# Designing an antibody against bacterial oxidative damage protection protein

Target sequence: MADVTCTRCSTTREGFERPPFPGAIGARVVTEICKDCWGQWLKQQTMLINHYGLNVMDPQARTFLTRNMDAFLFKGGQADDVDTSKQGTITY

Starting heavy (HC) and light (LC) variable domains, each numbered sequentially: VH: QVQLVQSGAEVKKPGASVKVSCKASGYTSGISIINWVRQAPGQGLEWMGDIEPKFGLPQYDKKFQGRVTMTRDTSISTAYMELSRLRSDDTAVYYCARSTLSRSPDSTMSVWGQGTTVTVSS VL: DIQMTQSPSFLSASVGDRVTITCRASQGIEKYLAWYQQKPEKAPKRLIYAASNLDSGVPSRFSGSGSGTEFTLTISSLQPEDFATYYCQQYYSPSWTFGQGTKLEIK

A model of the two together, with the target as the first chain:
Amino acid sequence: MADVTCTRCSTTREGFERPPFPGAIGARVVTEICKDCWGQWLKQQTMLINHYGLNVMDPQARTFLTRNMDAFLFKGGQADDVDTSKQGTITY
Amino acid sequence: QVQLVQSGAEVKKPGASVKVSCKASGYTSGISIINWVRQAPGQGLEWMGDIEPKFGLPQYDKKFQGRVTMTRDTSISTAYMELSRLRSDDTAVYYCARSTLSRSPDSTMSVWGQGTTVTVSS
Amino acid sequence: DIQMTQSPSFLSASVGDRVTITCRASQGIEKYLAWYQQKPEKAPKRLIYAASNLDSGVPSRFSGSGSGTEFTLTISSLQPEDFATYYCQQYYSPSWTFGQGTKLEIK
């Protein structure tokens, strides 16, 4: 069990010994993100996939989710601002 | 059906900046990613970057990193592309194009704006 | 970045001919390839997505095939309105790169 001073929540908590996600983001999660904040991202990811009906095999959807993961974990992303409605006009 | 309407033609001097707008109208389900693609006279299509709507998160082709800024204003359904420190080889038609994320594998650029001609001359 | 190379760069053909345009990717892109048609002074129009799926309203004489690194666009019986430049574009990994284009001229 490895503790990390999490850059997202600024708390020293249990982190990861092995990357939970491949590539550079996964390596950064090992050094910077606690399991609790990763778990919050997983909840956010599930909501995005289900709300928008994303096909996770689609490279555009994978790129979208990876950008949101990076912002959520490392850029102070606003999980609570996500609109859960599937109705309405075009928004950006 | 979705439409993209771009701002009008621009004439700029070297060293200036240009900001092109792309207003979307119509209904969509799923997530709209607005791409920016340019085409110099007699040349091919060149992807510059895109912007996703939820956090306003852009991604840029490395060629334009440091000179391009892509933003959006959700209250008026408008995306923007700003290119700074213009030079004569930035003369091109600039297009916005919409990709839609859905359960279908048709997530490439399916809807295009009419294009905005930007001319950079001394 | 994934490089997309089209061949030929220019193609001249007669009405009624069968035309094939090839697109090669510098690495495997599975089936994440689109074909666009662009007429002079117009925005591109998507014809095909996912290598082989025809967009709504695209004539059935257009078809696409391939996967991995080699892809083709075929026009089975060339019509006068098919005079245009054709682009392939990969959407497997960003940057979403285009081929250099194939200009199709009608004899």
């Amino acid at each position: 069990m490895a503790d990390v001073t999490c850059t997202r929540c600024s708390t020293t908590r249990e982190g990861f010994e092995r990357p939970p996600f491949p590539g550079a983001i996964g390596a950064r999660v090992v050094t910077e993100i606690c399991k609790d904040c990763w778990g919050q991202w997983l909840k956010q990811q599930t909501m995005l996939i289900n709300h928008y009906g994303l096909n996770v095999m689609d490279p555009q959807a994978r790129t979208f989710l990876t950008r949101n993961m990076d912002a959520f974990l490392f850029k102070g992303g606003q999980a609570d601002d996500v609109d859960t409605s599937k109705q309405g006009t075009i928004t950006y | 059906q979705v439409q993209l309407v771009q701002s009008g033609a621009e004439v700029k001097k070297p060293g200036a900046s240009v900001k092109v707008s792309c207003k979307a109208s119509g209904y969509t389900s799923g997530i709209s990613i607005i791409n920016w693609v340019r085409q110099a006279p007699g040349q091919g299509l060149e992807w510059m970057g895109d912007i996703e709507p939820k956090f306003g998160l852009p991604q840029y082709d490395k060629k334009f990193q440091g000179r391009v800024t892509m933003t959006r204003d959700t209250s008026i359904s408008t995306a923007y592309m700003e290119l700074s420190r213009l030079r004569s080889d930035d003369t091109a038609v600039y297009y916005c194009a919409r990709s839609t994320l859905s359960r279908s594998p048709d997530s490439t650029m399916s809807v295009w704006g009419q294009g905005t001609t930007v001319t950079v001359s001394s | 970045d994934i490089q997309m190379t089209q061949s030929p760069s220019f193609l001249s053909a007669s009405v009624g001919d069968r035309v094939t345009i090839t697109c090669r990717a510098s690495q495997g892109i599975e089936k994440y390839l689109a074909w666009y048609q662009q007429k002079p002074e117009k925005a591109p129009k998507r014809l095909i997505y996912a290598a082989s799926n025809l967009d709504s309203g695209v004539p059935s004489r257009f078809s696409g095939s391939g996967s991995g690194t080699e892809f083709t666009l075929t026009i089975s019986s060339l019509q006068p309105e098919d005079f245009a430049t054709y682009y392939c574009q990969q959407y497997y990994s960003p940057s979403w790169t285009f081929g250099q284009g194939t200009k199709l001229e009608i004899k």

All structures and outcomes here are computed predictions, untested by experiment.

## Around target F64 and R67

Q: What happens with D to Q at HC position 50, in CDR-H2?

A: The variant underperforms the starting design in silico. HC D50 forms a salt bridge with target R67, and with neutral glutamine the antibody cannot be placed reliably, suggesting that the charge matters. The starting design remains the template, meaning the best design so far.

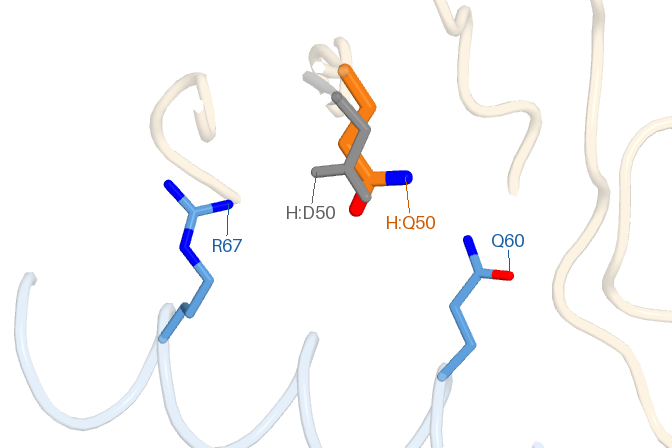
D to Q at HC position 50 near target Q60 and R67, with the old side chain gray, the new one orange and target residues blue. The close-ups each come from a single predicted structure, whose polar contacts are dashed; the discussion ignores those that don't recur across predictions.

Q: How about I to M at HC position 31, in CDR-H1?

A: It outperforms the template and replaces it. Both side chains rest against target Y52 and F64. Flexible methionine may fit these rings better, though the unchanged contacts do not explain the gain.

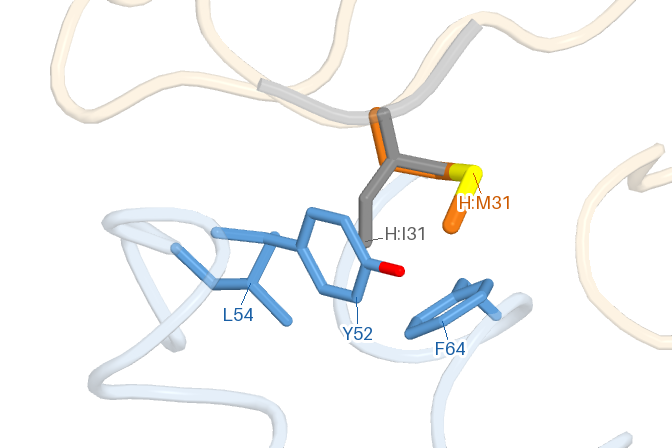
I to M at HC position 31, with target Y52, L54 and F64.

Q: What does P to D at LC position 94, in CDR-L3, do?

A: This variant underperforms by a wide margin. LC P94 only grazes target T63, yet aspartate leaves the binding mode uncertain. Proline may shape the loop, or a charge may be unwelcome here.

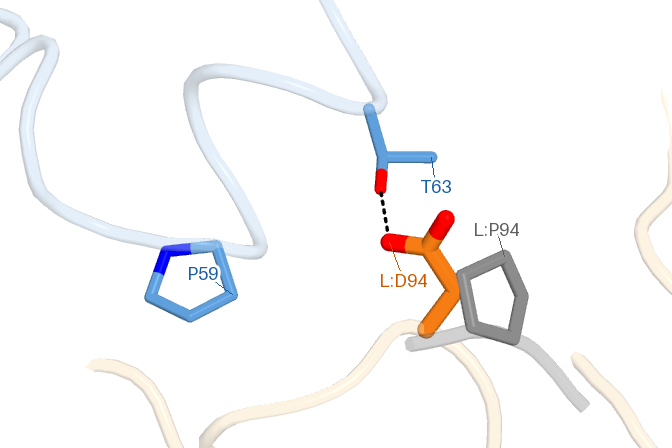
P to D at LC position 94, with target P59 and T63.

Q: And I to F at HC position 33, together with P to D at LC position 94?

A: The pair heavily underperforms in silico. HC I33 lightly touches target F64 and R67, and no dependable model shows where phenylalanine would sit. The LC mutation could explain the loss alone.

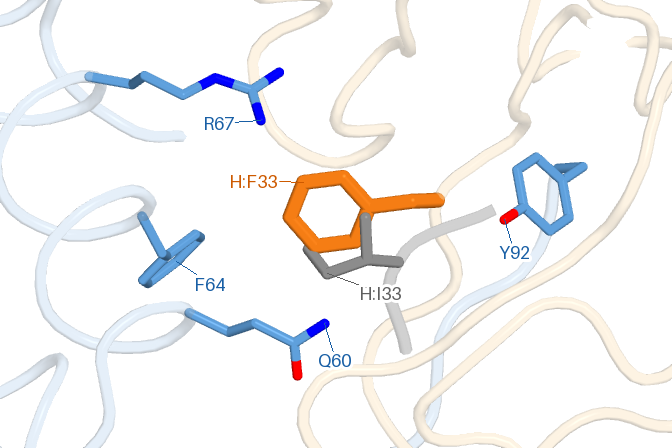
I to F at HC position 33, with target Q60, F64 and R67.

## CDR-H3, CDR-H1 and neighboring loops

Q: What follows from S to G at HC position 102, in CDR-H3?

A: The variant roughly matches the template, which stays. Either residue skims target residues Y52 through N55, so the serine hydroxyl appears dispensable. Neighboring HC L101 loses contact with target A61.

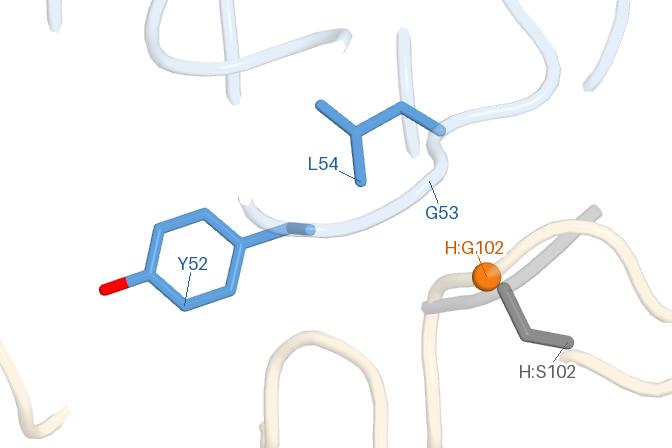
S to G at HC position 102, with target Y52, G53 and L54.

Q: How does S to P at HC position 29 fare?

A: It performs about level with the template and is not kept. This CDR-H1 serine has no consistent target partner, and proline merely brushes target G88, fitting a peripheral role.

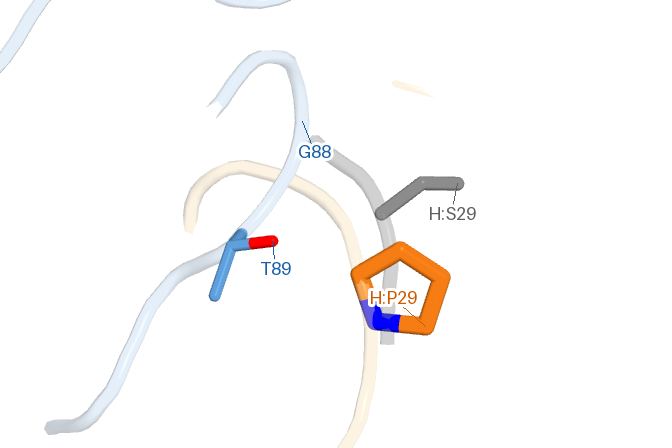
S to P at HC position 29, with target G88 and T89.

Q: What about G to R at HC position 30, plus P to D at LC position 94?

A: In silico, it underperforms severely. The template makes only light contacts here, HC G30 with target Y52 and LC P94 with target T63, and the variant has no reliable placement. The damaging LC mutation obscures any effect of arginine.

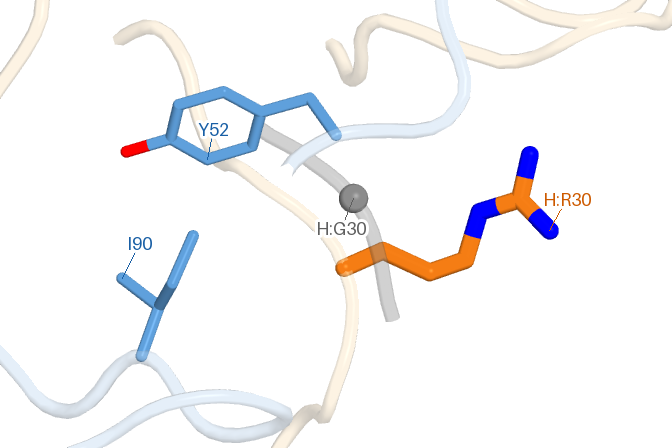
G to R at HC position 30, with target Y52 and I90.

Q: What if G to T at HC position 30 accompanies P to Y at HC position 58?

A: The variant greatly underperforms, and its geometry is uncertain. HC G30 and P58 only graze target Y52 and R67, respectively. Replacing glycine or proline can alter backbone shape, but neither mutation is isolated.

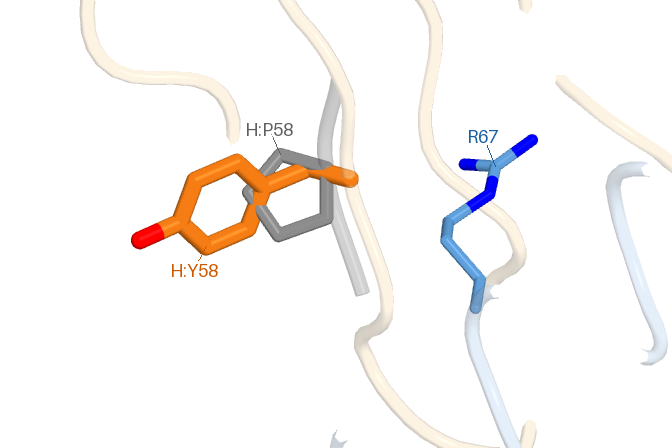
P to Y at HC position 58 near target R67, with the variant overlaid on the template's pose.

Q: How do S to H at HC position 107 and P to D at LC position 94 combine?

A: They underperform by a large margin. HC S107 hydrogen-bonds to target D58 and makes a backbone hydrogen bond with target Q60. Histidine might crowd that spot, but no trustworthy complex emerges, and the LC mutation is costly by itself.

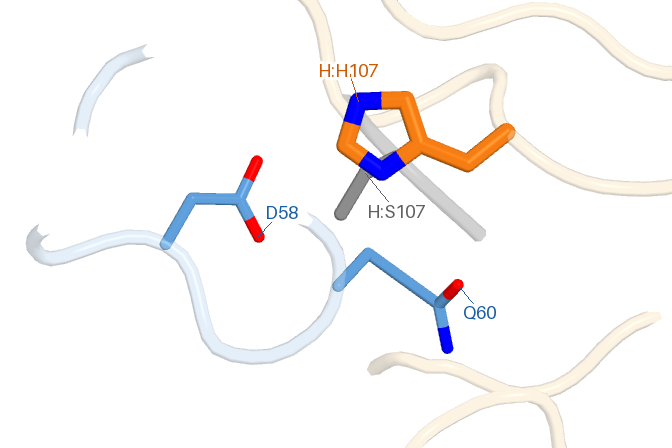
S to H at HC position 107, with target D58 and Q60.

## Across the heavy-chain loops

Q: What comes of Y to L at HC position 27, D to L at 50 and F to Y at 55?

A: This combination strongly underperforms in silico, with no settled binding mode. HC Y27 has no steady target contact, while HC F55 lies against target L48 and N68. Leucine cannot preserve the salt bridge from HC D50 to target R67, a plausible contributor to the loss.

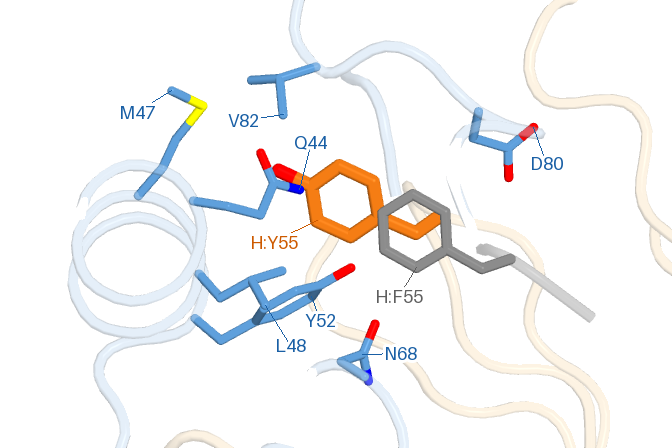
F to Y at HC position 55, with target residues including L48, Y52 and N68.

Q: And G to R at HC position 30, P to L at 53 and S to G at 102?

A: The variant outperforms the template, and all three mutations carry forward. HC positions 30 and 53 give up their contacts with target Y52 and Y92, respectively, while HC G102 still skims target Y52 through N55. Elsewhere, LC P94 settles against target T63, and HC L101 loses target A61. These contacts do not clearly explain the gain, and no single mutation earns the credit.

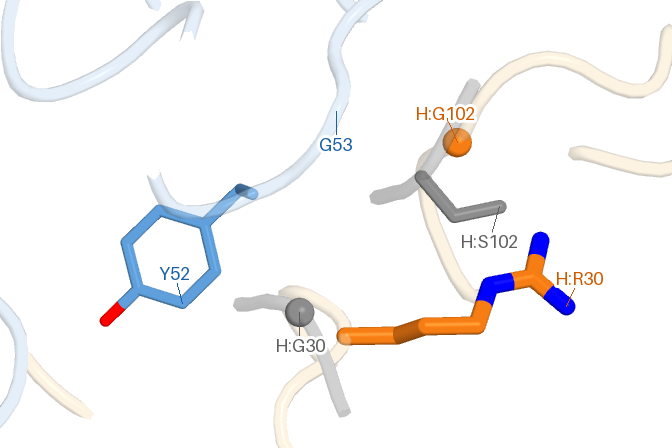
S to G at HC position 102 and G to R at 30, with target Y52 and G53.

Q: What happens with S to F at HC position 29, Q to T at 59 and T to H at 108?

A: The variant underperforms. HC position 29 still lacks a steady partner, while HC T59 and H108 replace simple contacts with hydrogen bonds to target R67 and Q60. However, the antibody shifts, and HC S107 loses its bonds to target D58 and Q60, which may outweigh the new ones.

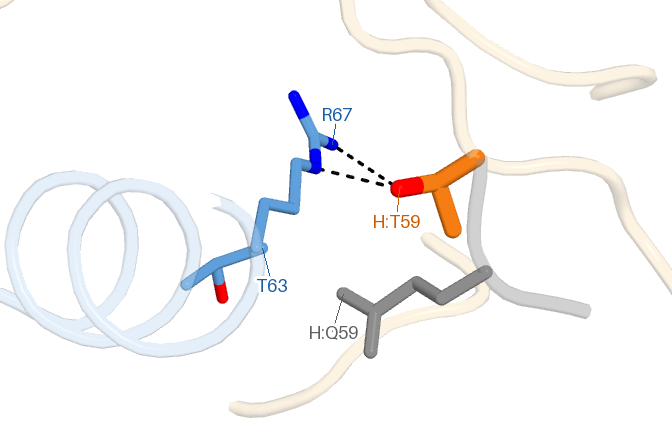
Q to T at HC position 59, with target T63 and R67.

Q: How about S to R at HC position 99 with R to S at 103?

A: It underperforms sharply and cannot be positioned with confidence. In the template, HC S99 brushes target Q60, and HC R103 bonds backbone to backbone with target G53. Serine could make that bond too, so crowding by the new arginine or a reshaped CDR-H3 may be responsible.

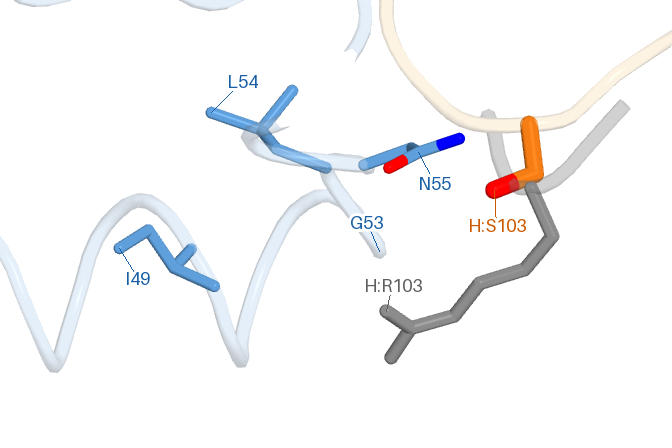
R to S at HC position 103, with target G53, L54 and N55.

Q: What do R to H at HC position 103 and S to T at 107 do?

A: Together they underperform in silico. The antibody shifts, and HC H103 loses the backbone bond to target G53, only grazing target N55. HC T107 keeps the backbone bond with target Q60 but touches target D58 without hydrogen-bonding. Either lost bond could matter.

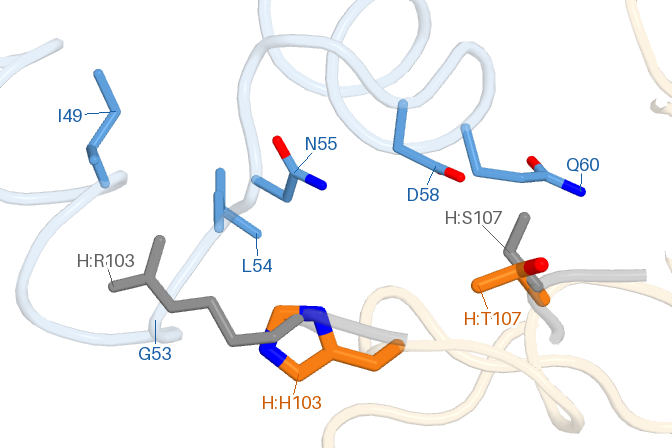
S to T at HC position 107 and R to H at 103, with target G53, N55, D58 and Q60.

## From target M57 to N68

Q: What about M to I at HC position 31 and Y to W at LC position 32?

A: The pair outperforms the template and carries forward. HC I31 keeps the contacts with target Y52 and F64. In CDR-L1, tyrosine meets only target P59, whereas tryptophan covers target M57, D58 and P59. The antibody shifts, with HC L101 regaining target A61 and HC S107 no longer resting on target Q60. The broader ring is a plausible cause of the gain, though it is not tested alone.

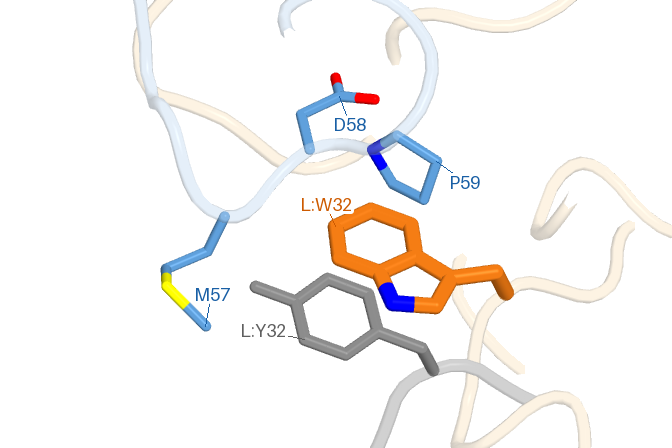
Y to W at LC position 32, with target M57, D58 and P59.

Q: How do F to Y at HC position 55 and Q to R at 59 fare?

A: They underperform the template by a wide margin. HC Y55 keeps target F64 and N68 but loses target L48. HC R59 gains a hydrogen bond to target Y92, yet puts a positive charge beside positive target R67. The antibody shifts, and LC P94 and W96 lose target T63. Both repulsion and the added hydroxyl may contribute.

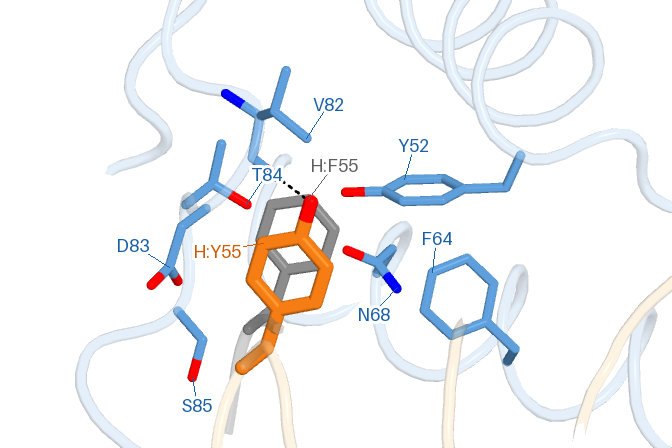
F to Y at HC position 55, with target residues including Y52, F64 and N68.

## The whole interface

The best design carries G to R at HC position 30, P to L at HC position 53, S to G at HC position 102 and Y to W at LC position 32. It far outperforms the starting design in silico, with moderate confidence in its predicted interface.

Final sequences: VH: QVQLVQSGAEVKKPGASVKVSCKASGYTSRISIINWVRQAPGQGLEWMGDIELKFGLPQYDKKFQGRVTMTRDTSISTAYMELSRLRSDDTAVYYCARSTLGRSPDSTMSVWGQGTTVTVSS VL: DIQMTQSPSFLSASVGDRVTITCRASQGIEKWLAWYQQKPEKAPKRLIYAASNLDSGVPSRFSGSGSGTEFTLTISSLQPEDFATYYCQQYYSPSWTFGQGTKLEIK

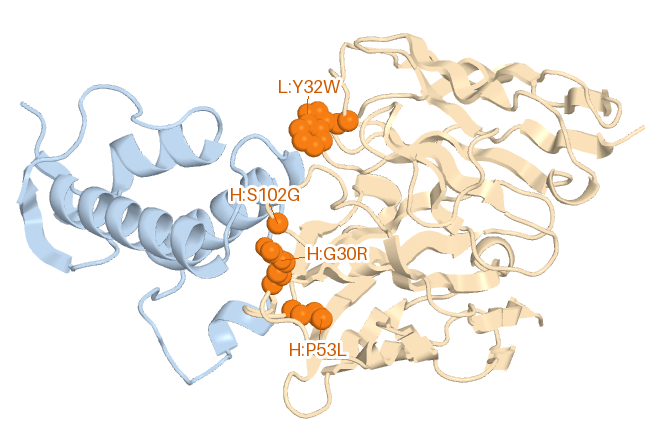
The final complex, with the target pale blue, the binder pale orange and side chains that differ from the start as orange spheres.

The predictions favor hydrophobic side chains around target F64, supplied by HC I31, F55 and L101, with HC L57 lying along target R67, N68 and A71. Beside them, they favor a broad aromatic at LC position 32 over target M57 through P59, with LC P94 and W96 against target T63.

The preferred polar contacts are an acid at HC position 50 facing target R67 and a small serine at HC position 107 bonding to target D58. The clearest things to avoid are neutralizing HC D50 and placing aspartate at LC position 94. Tyrosine at HC position 55, arginine at HC position 59 and replacements for HC R103 or S107 also look unfavorable, although that evidence comes only from combined mutations.